The target is a CMP/dCMP-type deaminase domain-containing protein from the Microgenomates group, possibly a single domain of it: MSRTIEREELEGLSPIIEAAREKANQSTCMKDRRGAVVFRDGQILGVAFNGPVSPHECNPGICFAICGLYAMHAERAAIMDAIAKGHDLEQASVLHVKVGEGGQVQVSGELRCEDCTGYMMCFLRKGTTLKEFYIFQENGWTAHTIPEADKITRKNLDL

The starting design is an 82-residue minibinder: RKKYELKPYEEYQHDPLYLLAKAWNENPELVLKYFSSGEIKEILKFVKKAFKKSKSKKTKKYFSDLIDAAEEILEILEEEEN

Modelled complex:
Amino acid sequence: MSRTIEREELEGLSPIIEAAREKANQSTCMKDRRGAVVFRDGQILGVAFNGPVSPHECNPGICFAICGLYAMHAERAAIMDAIAKGHDLEQASVLHVKVGEGGQVQVSGELRCEDCTGYMMCFLRKGTTLKEFYIFQENGWTAHTIPEADKITRKNLDL
Amino acid sequence: RKKYELKPYEEYQHDPLYLLAKAWNENPELVLKYFSSGEIKEILKFVKKAFKKSKSKKTKKYFSDLIDAAEEILEILEEEEN
Repeated sequence: MSRTIEREELEGLSPIIEAAREKANQSTCMKDRRGAVVFRDGQILGVAFNGPVSPHECNPGICFAICGLYAMHAERAAIMDAIAKGHDLEQASVLHVKVGEGGQVQVSGELRCEDCTGYMMCFLRKGTTLKEFYIFQENGWTAHTIPEADKITRKNLDL
Repeated sequence: RKKYELKPYEEYQHDPLYLLAKAWNENPELVLKYFSSGEIKEILKFVKKAFKKSKSKKTKKYFSDLIDAAEEILEILEEEEN
């Protein structure tokens, strides 16, 4: 069930949002700069930003042909970062941020990343429940369970 | 189990193959828990495309090591899934 984040919960999320924003600002992506944090009970488990598989190269000639198909989304990278750090992911949540040129959080848009939500759904199929996905939308921060985020994404893509 | 020499985390922390190899070095049980052979095959497909386009010997060595790590993981996952 999707829910709008209330002020008290939002205050508790401030360190998570700031970490995601800081990471998004490290992205060199020419299209969109995005960051993500994996967290549980206020503890940051993994952090990442989007980018090409080859660090240091955002190349227009490769971008659409390779990076557009296999670009590392911030969410996937943050989850893999948490795994690499040895964290158990049960009941962990993922928070996503998009930043503009000034480094400020921008509206991320609708849930449309099938690769991201499909990846997170794979954990459920393997017996690990990721709790919620957090994203900044026009009416404020929203949280979605992973199945609900997947349902919305599929609807938005007519799947 | 082979451990792979890795580049600095600070420089490569967003790279999916780097993170996979790092996870394999440090936490192989979590890799086997959270990844499927299908996911490893997708990552390998992408890396092999990038490897073919590289002209740098340093970059080719880096990709070769990451490919080796991913293929080791794939073999183990396929055995467990079969």

The site spans a helical surface of the target carrying Ala77, Met80, Ile83 and Ala84, the adjoining loop from Gly86 to Leu89, and the stretch from Phe49 to Glu57. The binder meets it with three helices and nearby loops. All structures and effects on binding described here come from a prediction model, not from laboratory tests. Each mutant is made from the best design so far and compared with it.

## Mutant 1: F46M

Phe46, in the binder's third helix, rests against the target's Val53, Ile66 and Tyr70. Changing it to methionine is predicted to stabilize the complex, and F46M is carried forward.

Met46 keeps Val53 and Tyr70 but lets go of Ile66, while binder Lys49 gains a hydrogen bond to Tyr70. A flexible hydrophobic chain may fit this patch more easily than a rigid ring.

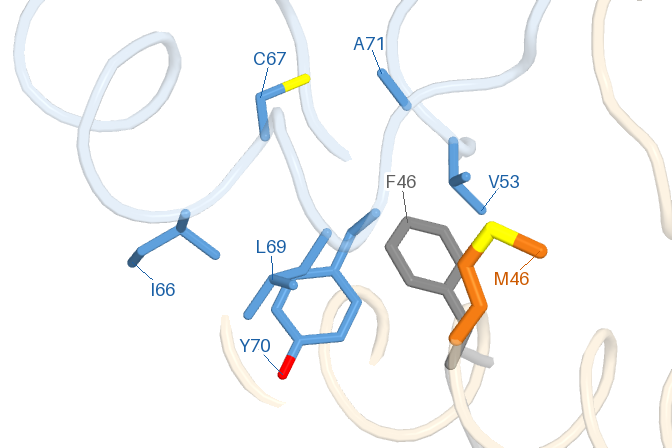
F46M, with the old side chain in gray, the new one in orange, and target residues including Val53, Ile66 and Tyr70 in blue. In every panel, a dashed line is a polar contact in that particular model; the text goes by what most predictions agree on, which may be fewer bonds.

## Mutant 2: L20A

Leu20, in the binder's first helix, only grazes the target's Met80. With alanine here, predicted affinity is much lower.

Ala20 grazes Met80 too, but other contacts vanish, including binder Tyr9 against target Asp81 and a hydrogen bond from the backbone of binder Lys33 to target Lys126. The leucine may support the binder's own fold, holding its neighbors in position.

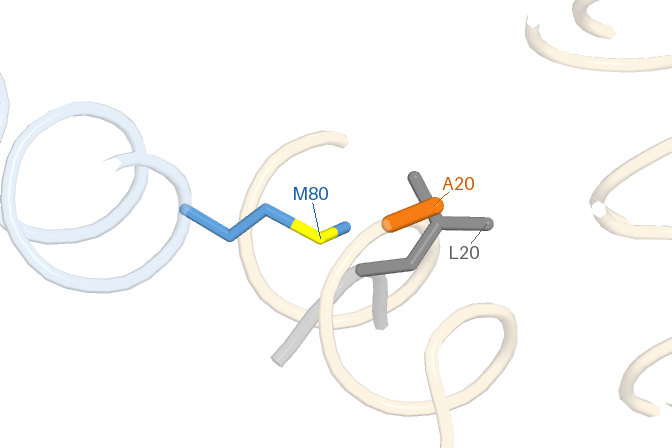
L20A beside the target's Met80.

## Mutant 3: Y34L

Tyr34, in the binder's second helix, lies among the target's Ile83, Leu89, Phe123 and Thr128, and hydrogen-bonds to Asp88 and the backbone of Leu89. The leucine mutant is predicted to bind far more weakly.

Leu34 touches the same hydrophobic neighbors but cannot supply the hydrogen bonds. This pocket seems to want both parts of a tyrosine: a ring to fill it and a hydroxyl for its polar edge.

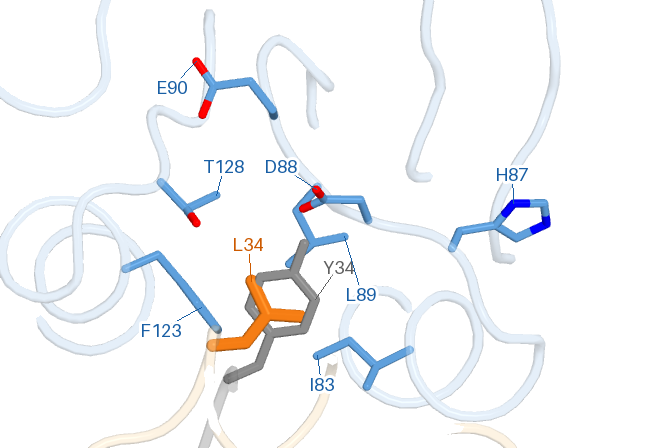
Y34L among the target's Ile83, Asp88, Leu89, Phe123 and Thr128.

## Mutant 4: L30I

Also in the binder's second helix, Leu30 sits against the target's Gly86. Swapping it for isoleucine is predicted to destabilize the complex.

Ile30 reaches Ile83 as well as Gly86, but binder Asn27 loses its contact with Gly86 and its hydrogen bond to the target's Ala84 backbone. Isoleucine branches closer to the main chain, and that shape may disturb a close fit against the target's loop.

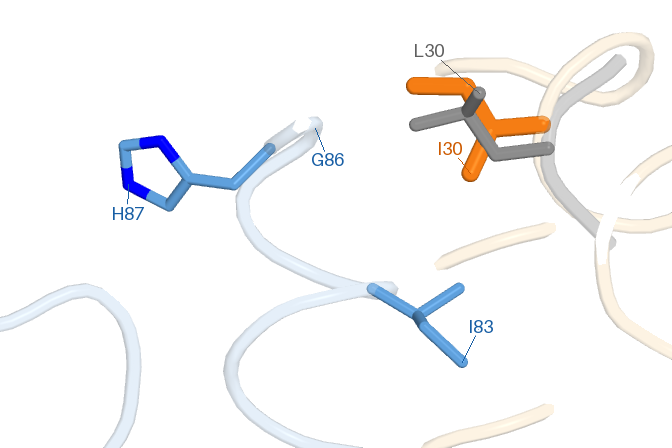
L30I near the target's Ile83, Gly86 and His87.

## Mutant 5: E26D

Glu26, in the binder's first helix, just brushes the target's Ala84. Shortening it to aspartate leaves predicted affinity essentially unchanged, and the edit is not kept.

Asp26 makes the same marginal contact. Both residues are acidic and sit at the fringe of the site, where length probably matters little.

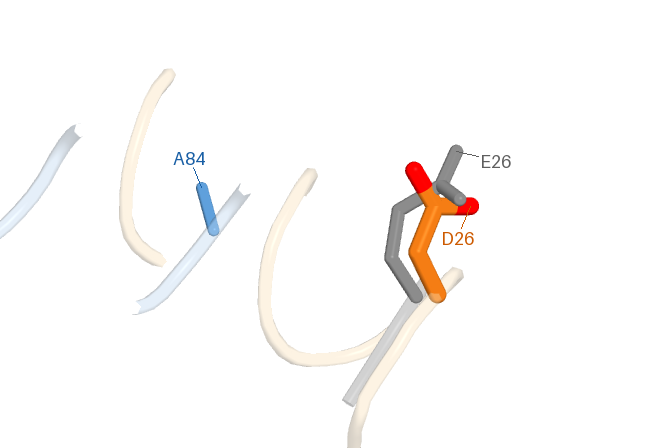
E26D next to the target's Ala84.

## Mutant 6: L19R

Leu19, in the binder's first helix, nestles against the target's Ala77, Met80 and Asp81. Arginine in its place gives a much lower predicted affinity.

Arg19 still touches Ala77 and Met80, but it loses Asp81 and forms no salt bridge with it. Binder Tyr9 and Gln13 shed contacts too. A charged group is probably costly on this largely nonpolar surface, even with an acid nearby.

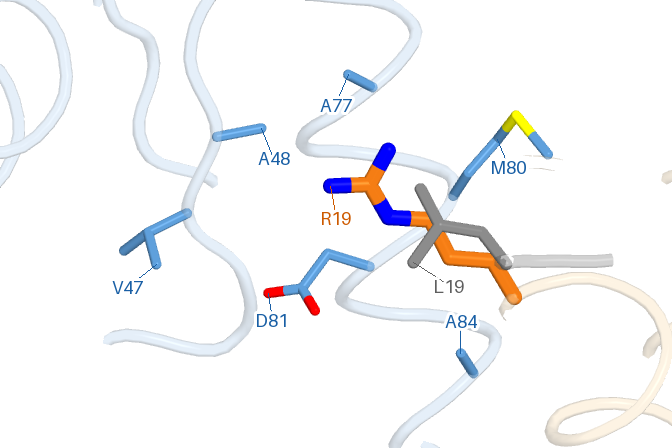
L19R with target residues including Ala77, Met80 and Asp81.

## Mutant 7: L19H

The same binder leucine, set against the target's Ala77, Met80 and Asp81, now becomes histidine. This is predicted to destabilize the complex severely.

His19 retains Met80 and Asp81 but no longer reaches Ala77. Taken with the arginine mutant, it suggests that this spot favors a compact, nonpolar side chain over a polar one.

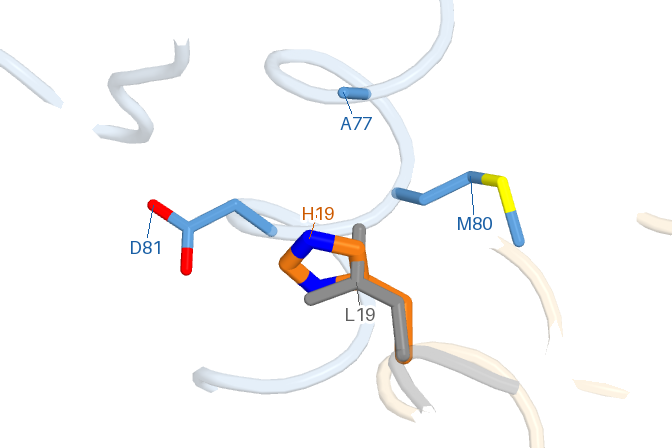
L19H facing the target's Ala77, Met80 and Asp81.

## Mutant 8: D15S

Asp15, in the loop before the binder's first helix, touches the target's Ser54 and hydrogen-bonds to its backbone. The serine version is predicted to bind more weakly.

Ser15 bonds to the target's Val53 backbone instead, and binder Tyr9 and Gln13 lose their hydrogen bonds to the target. Serine may be too short to anchor the loop at Ser54 as the carboxylate does.

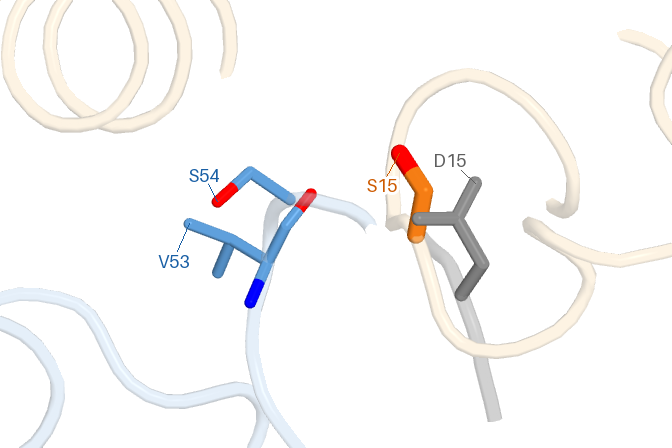
D15S alongside the target's Val53 and Ser54.

## Mutant 9: E39V

Glu39, in the binder's third helix, forms a salt bridge with the target's Arg76 and both touches and hydrogen-bonds to Tyr119. With valine, predicted affinity holds about level, so the glutamate stays.

Val39 keeps only the nonpolar contact with Tyr119. The lost polar interactions may have been worth little on balance, since charged groups give up favorable contacts with water to form them.

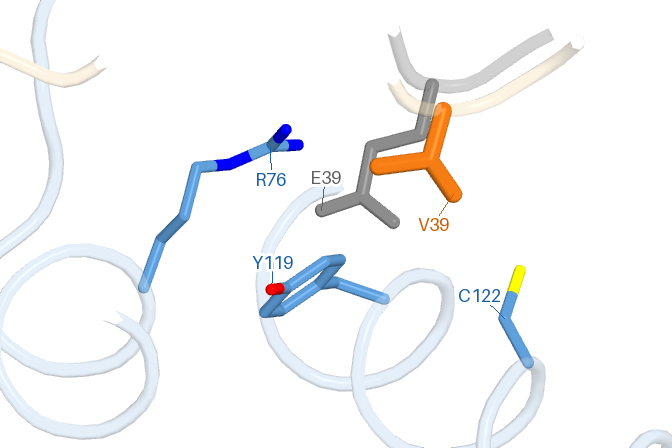
E39V near the target's Arg76 and Tyr119.

## Mutant 10: L30F

Binder Leu30, which leans on the target's Gly86, is enlarged to phenylalanine. Predicted affinity drops sharply.

Phe30 keeps Gly86 and adds His87, so the contacts alone do not explain the drop. As with isoleucine, touching more of the target brings no benefit, which hints that leucine's particular shape suits the space.

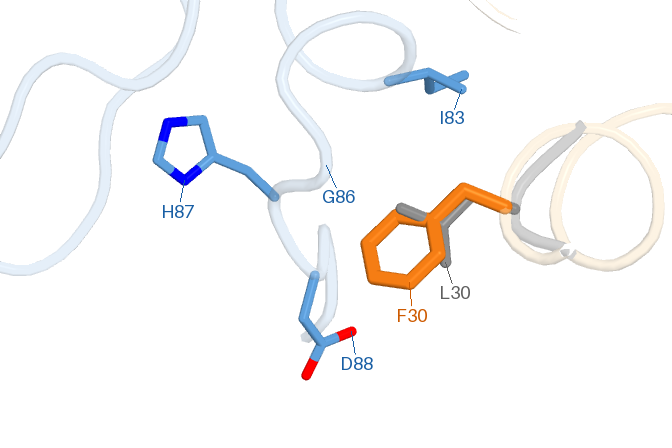
L30F by the target's Ile83, Gly86, His87 and Asp88.

## Mutant 11: E42D

Glu42, in the binder's third helix, has no consistent contact with the target. The aspartate mutant is predicted to bind more tightly, and E42D joins F46M in the best design so far.

Asp42 has no lasting partner on the target either, while binder Tyr9 and Thr59 lose contacts with target Asp81 and Pro55, respectively. The contacts do not account for this gain.

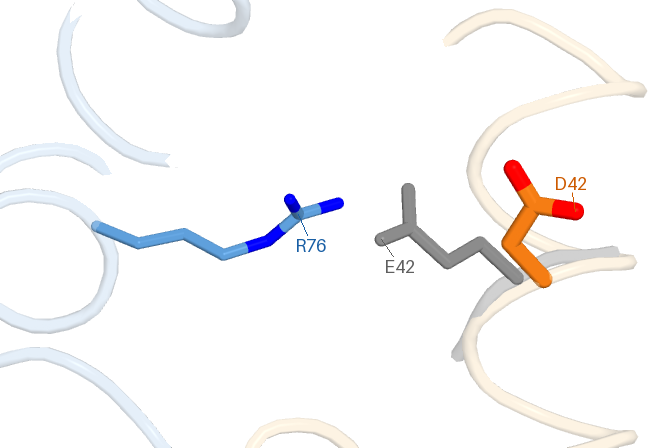
E42D shown with the target's Arg76.

## Mutant 12: H14D

His14, in the loop before the binder's first helix, lies against the target's Phe49, Gly51 and Met72 and hydrogen-bonds to the backbone of Pro52. Replacing it with aspartate is predicted to destabilize the complex greatly.

Asp14 keeps Phe49 and forms a salt bridge with target Lys23, but gives up Gly51, Met72 and the Pro52 bond. Contacts along the binder's first helix shift too. The new charge pair apparently cannot replace a ring that both fits the surface and bonds to its backbone.

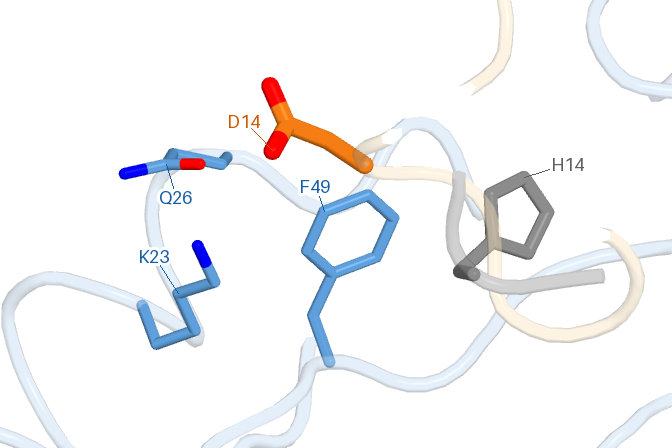
H14D, with the old binder overlaid on the new pose, near the target's Lys23, Gln26 and Phe49.

## Mutant 13: E11P

Earlier in that binder loop, Glu11 makes only glancing contact with the target's Phe49. Proline here yields a far lower predicted affinity.

Pro11 is just as peripheral, yet binder Leu19, Asn27 and Met46 all lose contacts, while Tyr12 and Thr59 gain others. Proline restricts the backbone and may reshape the loop enough to shift how the whole binder sits.

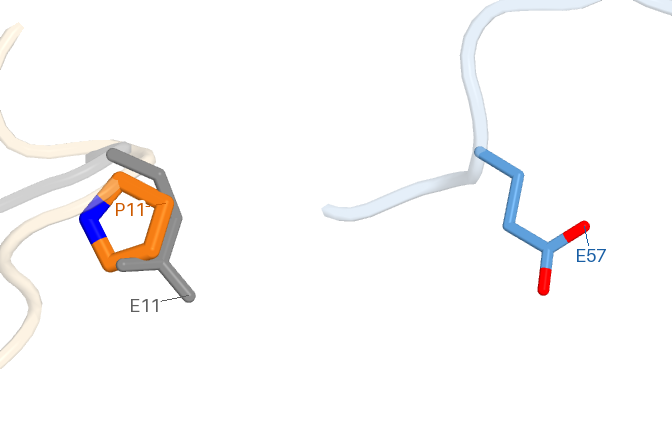
E11P shown with the target's Glu57.

## Mutant 14: D15S with Asp42 present

D15S returns, now in the design carrying E42D, where binder Asp15 touches the target's Ser54 and hydrogen-bonds to both its side chain and its backbone. Once again, the mutant is predicted to bind more weakly.

This time Ser15 finds no lasting partner, and binder His14 loses its bond to the target's Pro52 backbone. Both serine mutants give up Ser54, supporting the idea that the aspartate steadies this loop there.

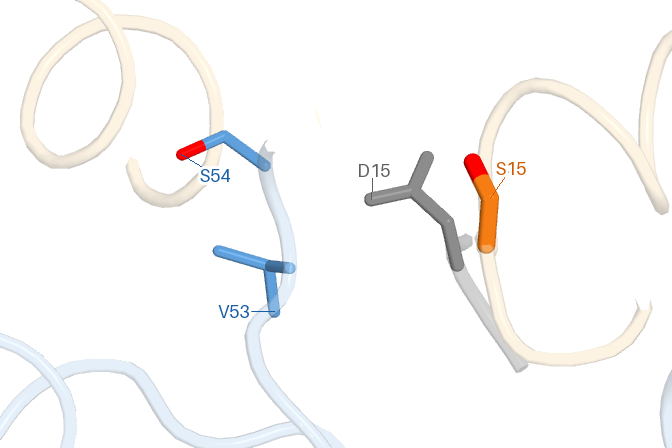
D15S in the design carrying E42D, beside the target's Val53 and Ser54.

## Mutant 15: K53E

Lys53, in the binder's third helix, skims the target's Ile66. Reversing its charge with glutamate lowers predicted affinity.

Glu53 rests against the target's His56, as does binder Ala50, so lost contacts are not an obvious cause. The negative charge may be unwelcome near the target's Glu57, though no direct interaction shows this.

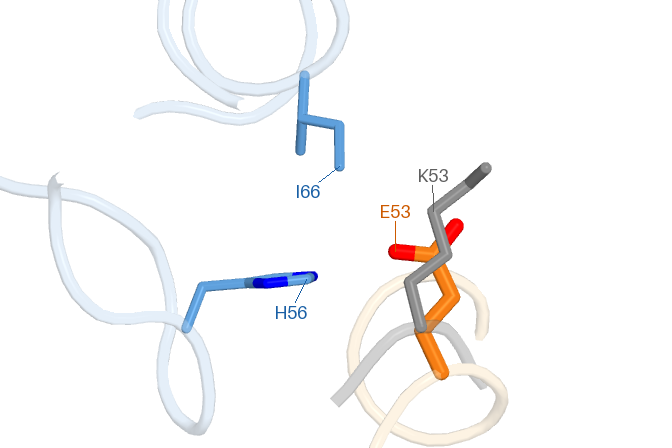
K53E with the target's His56 and Ile66.

## Mutant 16: H14F

Binder His14, which touches the target's Phe49, Gly51 and Met72 and bonds to the Pro52 backbone, becomes phenylalanine. The complex is predicted to be much less stable.

Phe14 holds on to Phe49 alone, and its ring cannot make the hydrogen bond. Aspartate loses the same contacts, so the position seems to need histidine's combination of a flat ring and polar nitrogens.

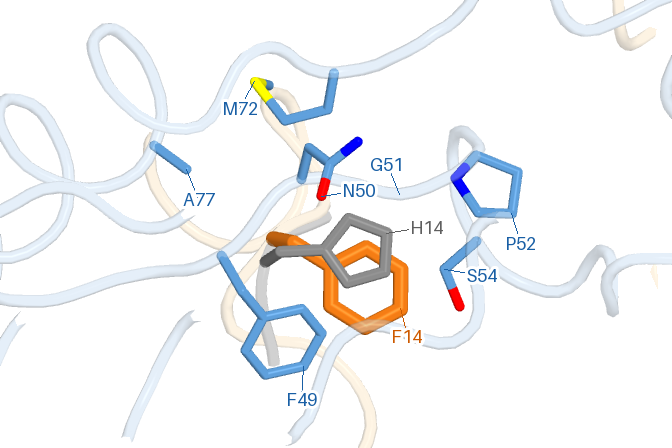
H14F among target residues including Phe49, Gly51, Pro52 and Met72.

## What this target wants

The best design overall is mutant 11, carrying F46M and E42D: RKKYELKPYEEYQHDPLYLLAKAWNENPELVLKYFSSGEIKDILKMVKKAFKKSKSKKTKKYFSDLIDAAEEILEILEEEEN

It is predicted to bind much more tightly than the starting design, with a confidently modelled interface.

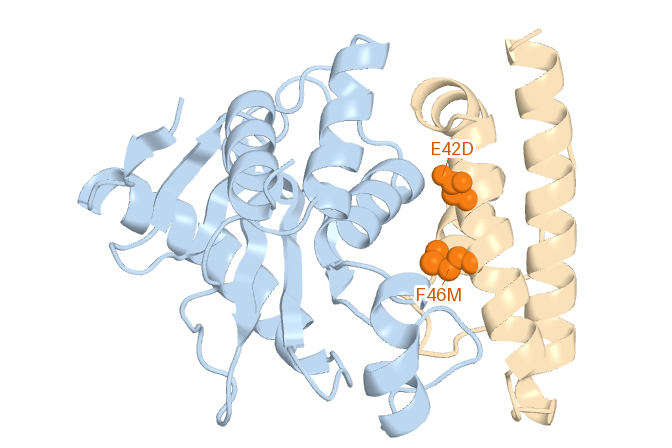
The whole final complex, with the target in pale blue, the binder in pale orange and the side chains that differ from the start as orange spheres.

The predictions favor side chains that combine close fit with hydrogen bonds to the target's backbone. On the binder, that means tyrosine at 34 for the pocket around target Ile83 and Leu89, histidine at 14 for target Pro52 and its neighbors, and aspartate at 15 for target Ser54.

The binder's nonpolar positions are selective too. The predictions favor leucine at 19 against target Ala77 and Met80, leucine at 30 against target Gly86, and methionine over phenylalanine at 46 against target Val53 and Tyr70. Away from close contact, they prefer leucine at 20 and aspartate at 42, while binder positions 26 and 39 tolerate the edits tried.

They argue against polar side chains at binder position 19, extra bulk or early branching at 30, alanine at 20, proline at 11 and a negative charge at 53. Several edits add a contact yet lower predicted affinity, so a new contact is best weighed against what it displaces.